Designing a minibinder against a Thermosporothrix oxidoreductase

The target is a deazaflavin-dependent oxidoreductase (nitroreductase family) from Thermosporothrix.

Target sequence: MTLAKQRPRGLTRLLAKLPLLLYRVGLGWLLGKLFVQITHRGRKSGRIRQTVLEVLRYDRRTHEVVVVSGWQGRTDWYRNIQREPALWVTIGRISYRPAQELLSPEETYAVVREVLRRRPREAKALGAVLGIDFTAPDAEAQVTRLFRGVRFWPAYLSRQDDK

Starting binder sequence: SKREVYELFREAFAGDPEIQPLIDKLFSDGPNPIENLREFKEVLQARAEESEDDEDDEGPVTLSQVLPMLAFLVKVLLVA

Modelled complex:
Amino acid sequence: MTLAKQRPRGLTRLLAKLPLLLYRVGLGWLLGKLFVQITHRGRKSGRIRQTVLEVLRYDRRTHEVVVVSGWQGRTDWYRNIQREPALWVTIGRISYRPAQELLSPEETYAVVREVLRRRPREAKALGAVLGIDFTAPDAEAQVTRLFRGVRFWPAYLSRQDDK
Amino acid sequence: SKREVYELFREAFAGDPEIQPLIDKLFSDGPNPIENLREFKEVLQARAEESEDDEDDEGPVTLSQVLPMLAFLVKVLLVA
């Protein structure tokens, strides 16, 4: 309740919960998407923040997740984790202290392309809104310019995986 | 439903007189749905960038919220 004293725009918290709210209003046909919550520290404020992101790739055996930032990496969560690694990852009922890796442009494109192939009508329409033609000869350059991929996995797992 | 999504977005942006007409336009079944979404994207992006703070809940919307919101609206308005 204290946020109302801090800001006139208390509705911002409603938007931060948008994926969950969409689920509750009977849009269950969108449930084919998986979400992760990351806990990260604000690079300017030092405050603990939590951000919900769509998971593009998930390994159920290791609980490794891959997510992306759009907007050429200008999102606050992406900038925060570059200053200080993410503190906590929660996916479903699993939570862990993460290790993290910023993906190469090539791997980012591979992950994004995989997602786009699964739902080509949605990808075409979203591309039109974003000004990206995913079938163009320079599609990889456009995707890697816009998106920045990140991998998280439980820090207690082996350090011997070949990155 | 489409109406439930409309009401959700109207409520989420209830205090914003610039965004309210854009929401109405998005859900109006007008002839230019992609152009309406581009306009909405541009306004949301500008609002998110005004916040220039490291806190996701600082402004009415954050950049991390814009792309998922557009993807969802694309699915609701253009694909479904």

All structures and binding effects here come from computer predictions, not measurements.

Problem: How does the starting binder, our first incumbent, respond to Glu49Asp + Glu58His + Leu70Phe?

Solution: Binding is predicted to diminish greatly, and no reliable bound structure emerges. Binder Glu49, in helix 3, forms a salt bridge with target Arg74 that the shorter aspartate may not reach. Binder Glu58 and Leu70 make little contact, but their replacements could also contribute.

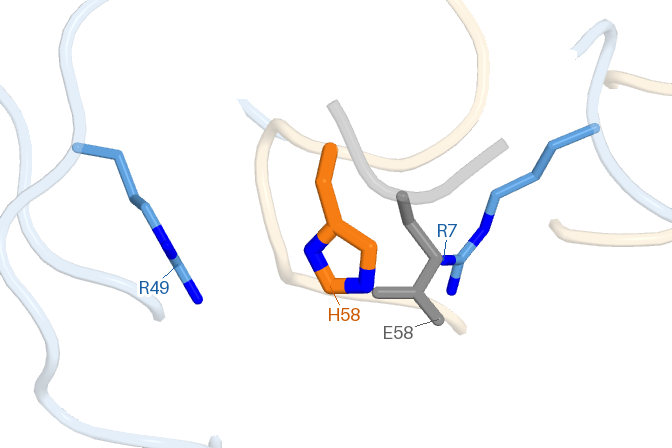
Glu58His near target Arg7 and Arg49, with the old side chain gray, the new one orange and target residues blue. Here and below, any dashes link polar atoms that lie close in one sampled model; a bond that most other predictions lack is treated as absent in the text.

Problem: What follows from Leu37Lys + Phe72Leu + Val79Ala in binder helices 3 and 4?

Solution: This variant is predicted to diminish binding severely and cannot be placed reliably. The original side chains meet target Val129, Leu22/Leu27 and Arg121/Glu122, respectively. Putting a charge against valine while shrinking other side chains probably weakens hydrophobic packing.

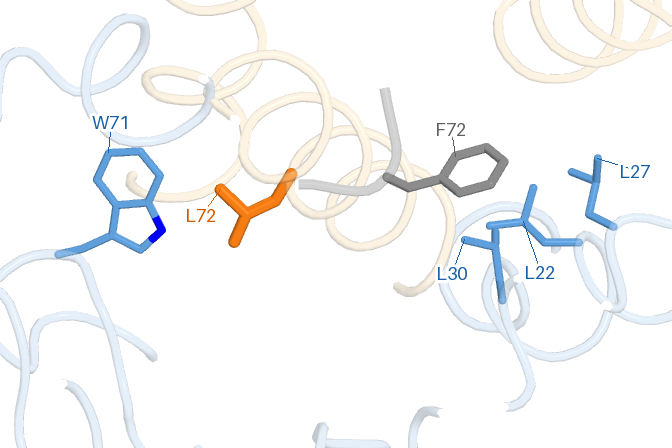
Phe72Leu overlaid on the incumbent's pose, near target Leu22, Leu27 and Leu30.

Problem: How does the binder fare with Phe13Val + Asp56Ile + Ser64Met + Leu67His?

Solution: A steep drop in binding is predicted, with the binding mode unresolved. Binder Leu67 lies against target Trp71, Leu126, Leu130 and Phe147, an oily patch that may suit polar histidine poorly. Any benefit from removing binder Asp56's charge beside target Asp76 is hidden.

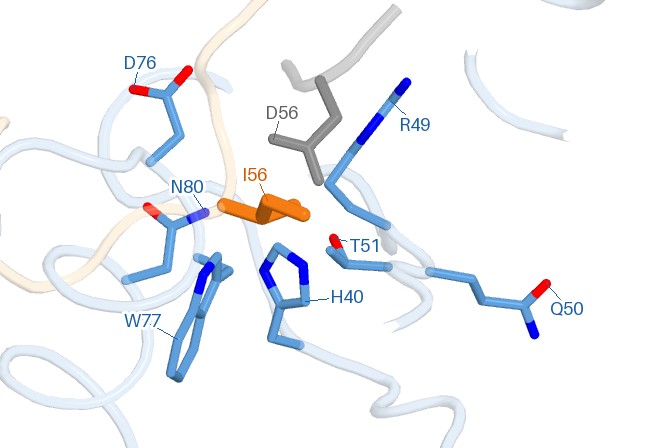
Asp56Ile overlaid on the incumbent's pose, near target Arg49 and Asp76.

Problem: What does Glu4Arg + Gln45Phe + Leu63Tyr + Lys75Phe do?

Solution: It is predicted to diminish binding greatly. The binder shifts, and although its Phe45 and Tyr63 still meet target Trp71, position 63 loses its backbone hydrogen bond there. Binder Phe75 trades target Trp29, Leu30 and Glu122 for Leu31. Losing a positive charge near that glutamate may be part of the cost.

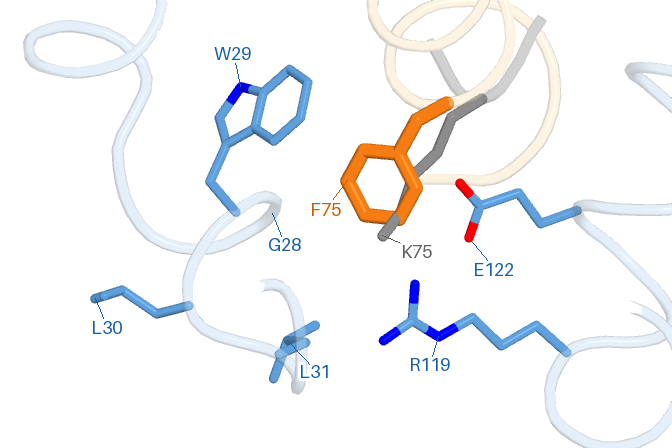
Lys75Phe near target Trp29, Leu31 and Glu122.

Problem: What is the effect of Glu4Lys + Phe9Leu + Ser64Ile + Leu78Gln?

Solution: Predicted binding diminishes sharply, leaving no dependable model of the complex. Binder Ser64 sits against target Thr75, where branched isoleucine may crowd, and glutamine replaces binder Leu78's nonpolar contact with target Ala125. Neither explanation is tested alone.

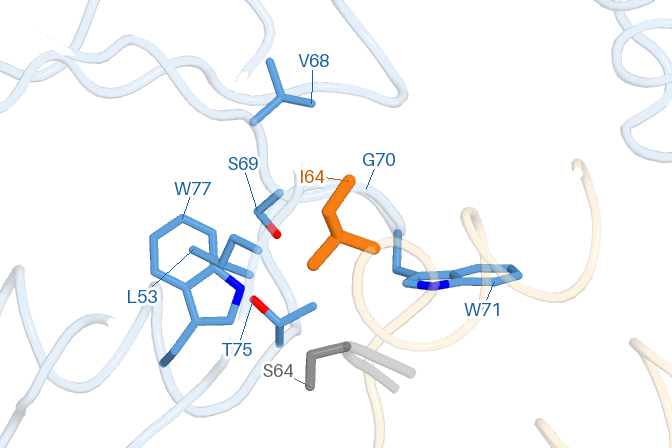
Ser64Ile overlaid on the incumbent's pose, near target Trp71, Thr75 and Trp77.

Problem: What happens with Ala12Gly in binder helix 1?

Solution: Binding is predicted to stay about the same, so the incumbent remains. Alanine's methyl rests on target Leu15, whereas glycine only grazes it, and binder Asp54 also loses some contacts. The methyl appears to contribute little.

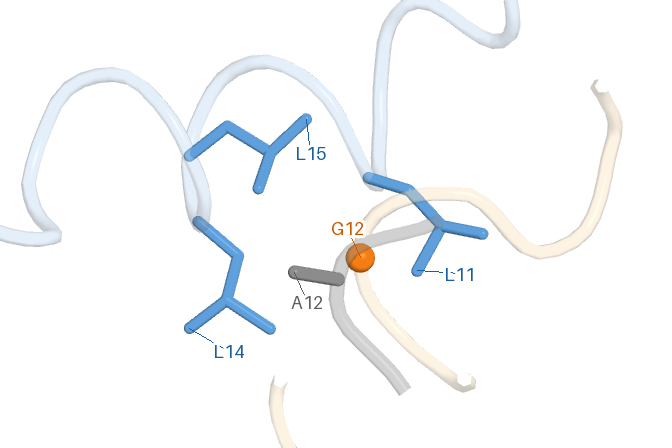
Ala12Gly near target Leu11, Leu14 and Leu15.

Problem: Where does Glu55Lys + Ser64Lys + Leu67Ile lead?

Solution: The mutations are predicted to diminish binding heavily, and no trustworthy placement is found. Binder Glu55, in the acidic loop before helix 4, pairs with target Arg49. Reversing its charge plausibly turns attraction into repulsion, though the helix 4 mutations may matter too.

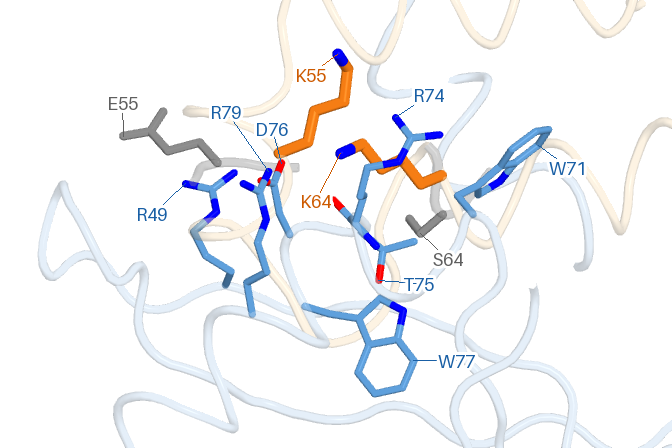
Glu55Lys and Ser64Lys overlaid on the incumbent's pose, near target Arg49, Arg74 and Thr75.

Problem: What comes of Arg38Tyr + Asp57Leu + Leu63Met + Met69Glu?

Solution: Again binding is predicted to diminish greatly, with no settled arrangement. Binder Arg38 hydrogen-bonds to the backbone of target Ala128, and binder Met69 lies on target Leu18. Tyrosine may fail to preserve that bond, while glutamate would put a charge against a hydrophobic surface.

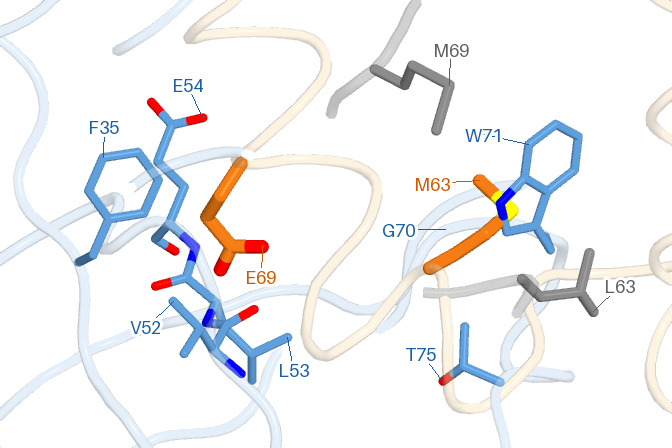
Leu63Met and Met69Glu overlaid on the incumbent's pose, near target Phe35, Glu54 and Trp71.

Problem: How does Val66Tyr in binder helix 4 compare?

Solution: This mutation alone is predicted to diminish binding greatly. Tyrosine touches target Trp71 as valine does, but the binder moves. Despite new contacts elsewhere, its Glu49 loses the salt bridge to target Arg74 and its Asp54 a hydrogen bond to target Ser45. The ring is probably too bulky here.

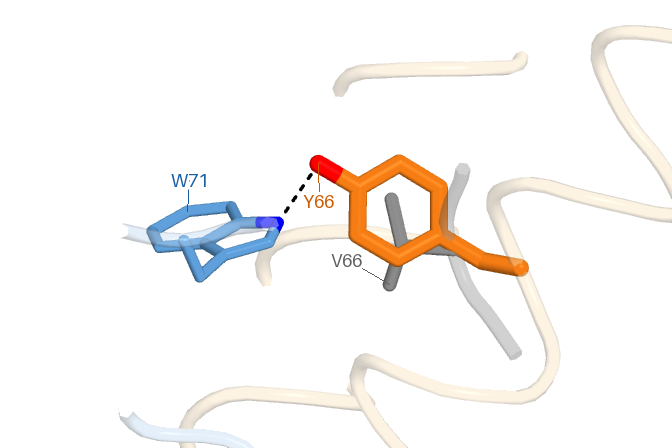
Val66Tyr beside target Trp71.

Problem: What about Gly59Pro in the binder's acidic loop?

Solution: Proline is predicted to boost binding, and this variant becomes the incumbent. The backbone hydrogen bond to target Thr12 persists, and binder Val5 gains contact with target Val25. Since proline restricts backbone motion, it may hold the loop in a useful shape.

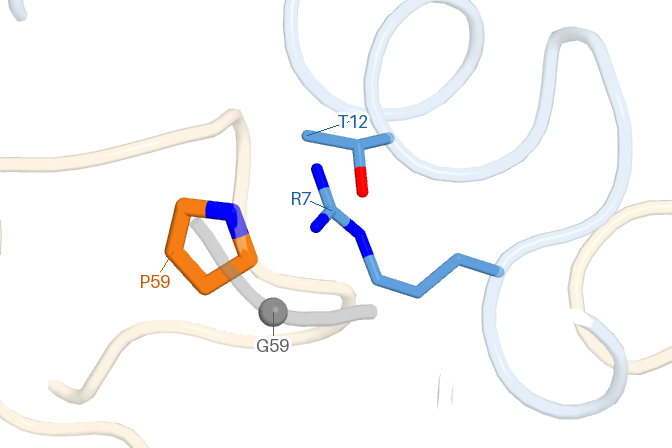
Gly59Pro near target Arg7 and Thr12.

Problem: With Pro59 in place, what does Val61Ile do in the same loop?

Solution: Predicted binding is essentially unchanged, and the mutation is not kept. Neither side chain steadily touches the target. Binder Pro59 loses its bond to target Thr12 without evident cost.

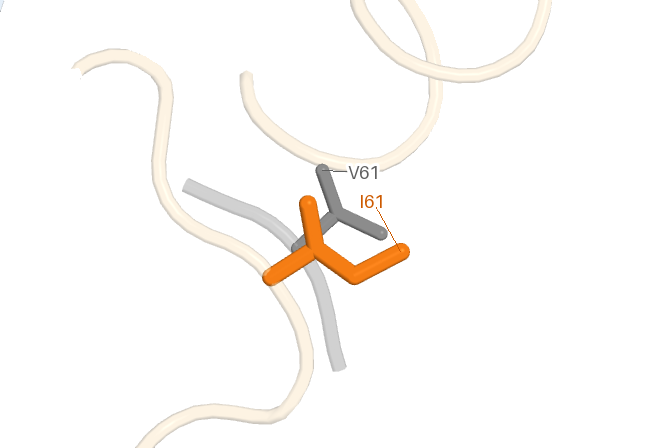
Val61Ile, with no target residue close enough to draw.

Problem: How does the incumbent respond to Leu8Trp + Ile34Phe + Leu67Ile + Val74Tyr?

Solution: A large loss of binding is predicted, without a credible bound structure. Binder Leu8 meets target Arg24 and Val25, while binder Ile34 and Val74 lie along the target helix spanning Ala125 to Val129. Aromatic rings may overfill these sites. Leu67Ile recurs, but again is not isolated.

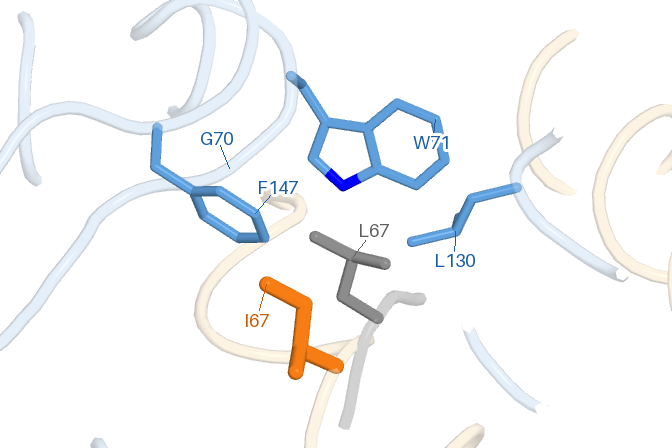
Leu67Ile overlaid on the incumbent's pose, near target Trp71, Leu130 and Phe147.

Problem: What results from Asp57Glu in the acidic loop?

Solution: It is predicted to diminish binding. Aspartate brushes target Arg47 and Arg49, whereas glutamate finds no steady partner, and binder Val5 loses target Val25. Side-chain length may matter as well as charge, though such light contacts explain little.

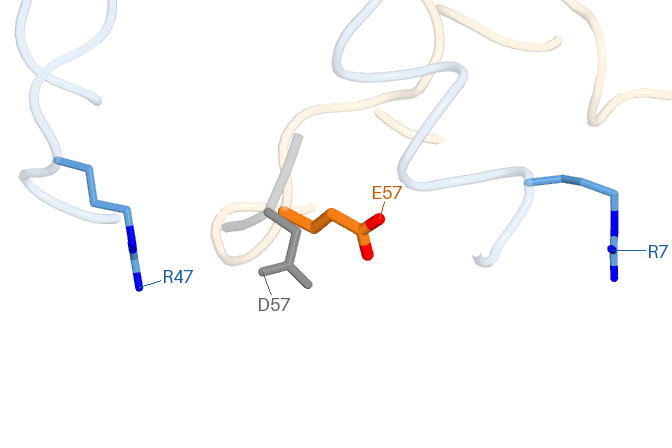
Asp57Glu near target Arg7 and Arg47.

Problem: What does Ser51Tyr + Pro68Leu + Lys75Arg + Val79Leu bring?

Solution: The combination is predicted to boost binding and carries forward in the new incumbent. Binder Leu68 reaches target Phe35 and Val52, where proline had no steady contact, and removing proline may also regularize helix 4. Binder Arg75 forms salt bridges with target Glu54 and Glu122. Binder Leu79 keeps valine's partners, target Arg121 and Glu122, while binder Tyr51 only skims target Lys5. No single mutation can claim the gain.

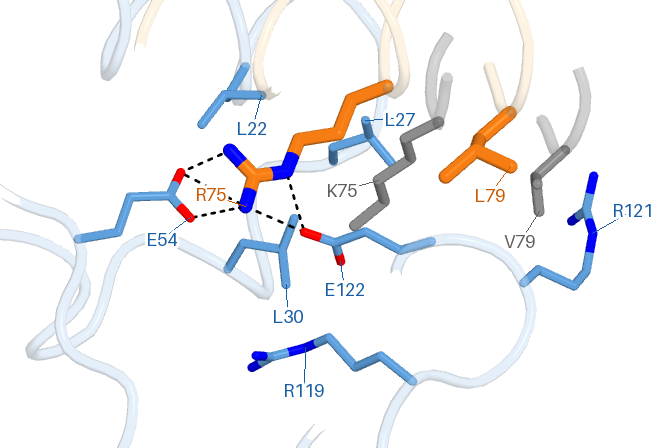
Lys75Arg and Val79Leu near target Glu54, Arg121 and Glu122.

Problem: How does Glu50Lys + Leu67Met + Leu78Ile compare with that incumbent?

Solution: Binding is predicted to get a boost, so all three mutations are kept. Binder Met67 touches target Trp71 and Leu130, where the incumbent's leucine reaches only Leu130; methionine's flexibility may help. Binder Lys50 and Ile78 make little contact, but binder Glu52 gains hydrogen bonds involving backbone atoms with target Arg43, Asp76 and Arg79. The credit belongs to the set.

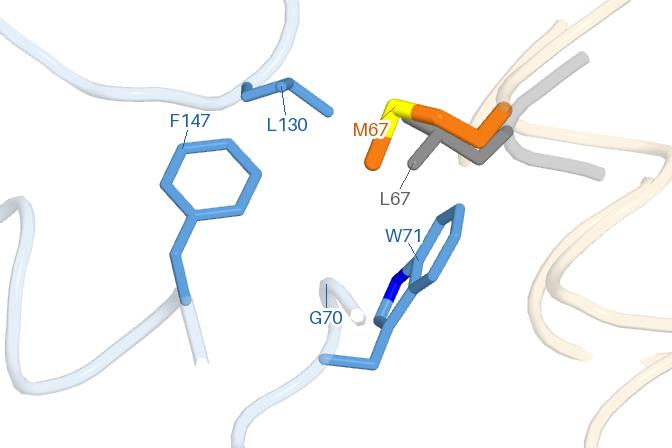
Leu67Met near target Trp71, Leu130 and Phe147.

Problem: What happens on adding Leu8Tyr + Leu63Ile + Leu79Met?

Solution: These are predicted to diminish binding greatly. Binder Tyr8 gains a hydrogen bond to the backbone of target Leu14 and contacts with target Lys17 and Leu21, and the other mutated positions keep their partners. However, binder Glu52 loses its bonds to target Arg43 and Arg79. Local gains may come at the loop's expense, though the contacts do not fully explain so large a drop.

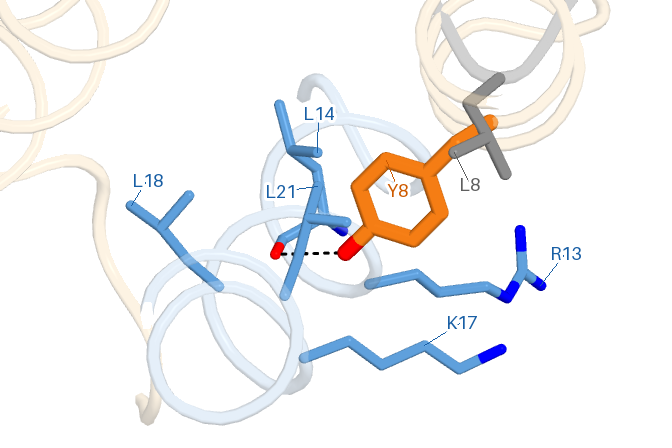
Leu8Tyr near target Leu14, Lys17 and Leu21.

Problem: What is the outcome of Asp54Asn + Val66Ala + Arg75Gly?

Solution: Predicted binding diminishes, and the incumbent stays. The binder shifts, and its Asn54 retains neither aspartate's hydrogen bonds to target Arg43, Lys44 and Ser45 nor its salt bridge with target Arg49. Binder Ala66 scarcely reaches target Trp71, and binder Gly75 cannot pair with target Glu122. Any of these losses could contribute.

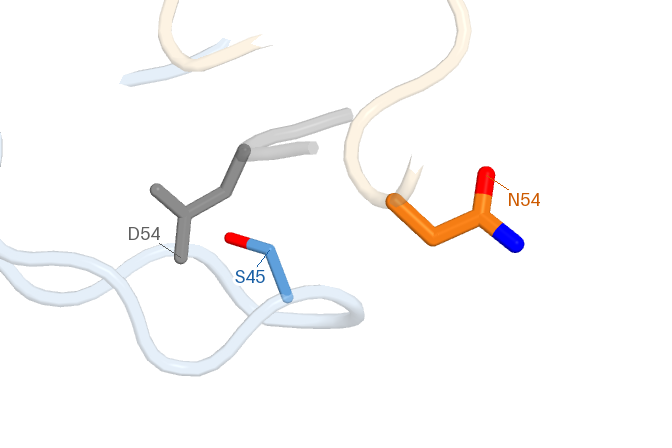
Asp54Asn near target Ser45, with the old binder overlaid on the new pose.

The best design carries Glu50Lys + Ser51Tyr + Gly59Pro + Leu67Met + Pro68Leu + Lys75Arg + Leu78Ile + Val79Leu. It is predicted to bind far better than the starting binder, with a confidently modelled interface.

Final binder sequence: SKREVYELFREAFAGDPEIQPLIDKLFSDGPNPIENLREFKEVLQARAEKYEDDEDDEPPVTLSQVMLMLAFLVRVLILA

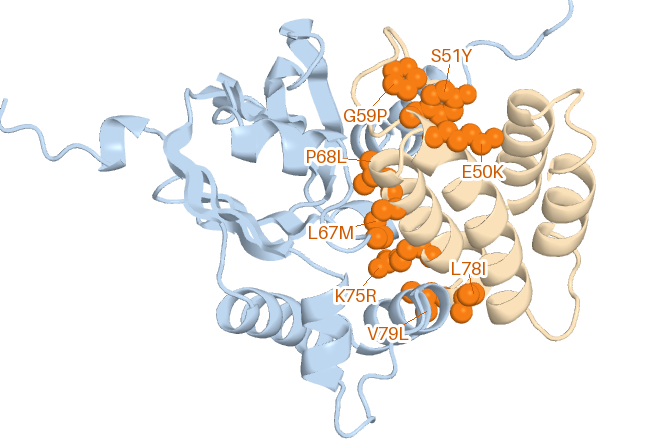
The final complex, with the target pale blue, the binder pale orange and side chains that differ from the start as orange spheres.

For this target, the predictions favor a binder with a hydrophobic face on helix 4. Binder Leu63, Val66 and Met67 gather around target Trp71, binder Leu68 covers target Phe35 and Val52, and binder Phe72 meets target Leu22 and Trp29. Aliphatic side chains at binder positions 34, 37 and 74 suit the target helix from Ala125 to Val129.

They also favor matched charges: binder Arg75 with target Glu122, binder Glu49 with target Arg74, and the acidic binder loop with target Lys44, Arg47, Arg49 and Arg79. That loop does best with aspartate at 54 and 57 and proline at 59.

The clearest things to avoid are tyrosine at binder position 66 and glutamate at 57, each tested alone. Combined mutations suggest, less certainly, avoiding polar groups on the hydrophobic face, large rings at small-residue contacts and charge reversal in the loop.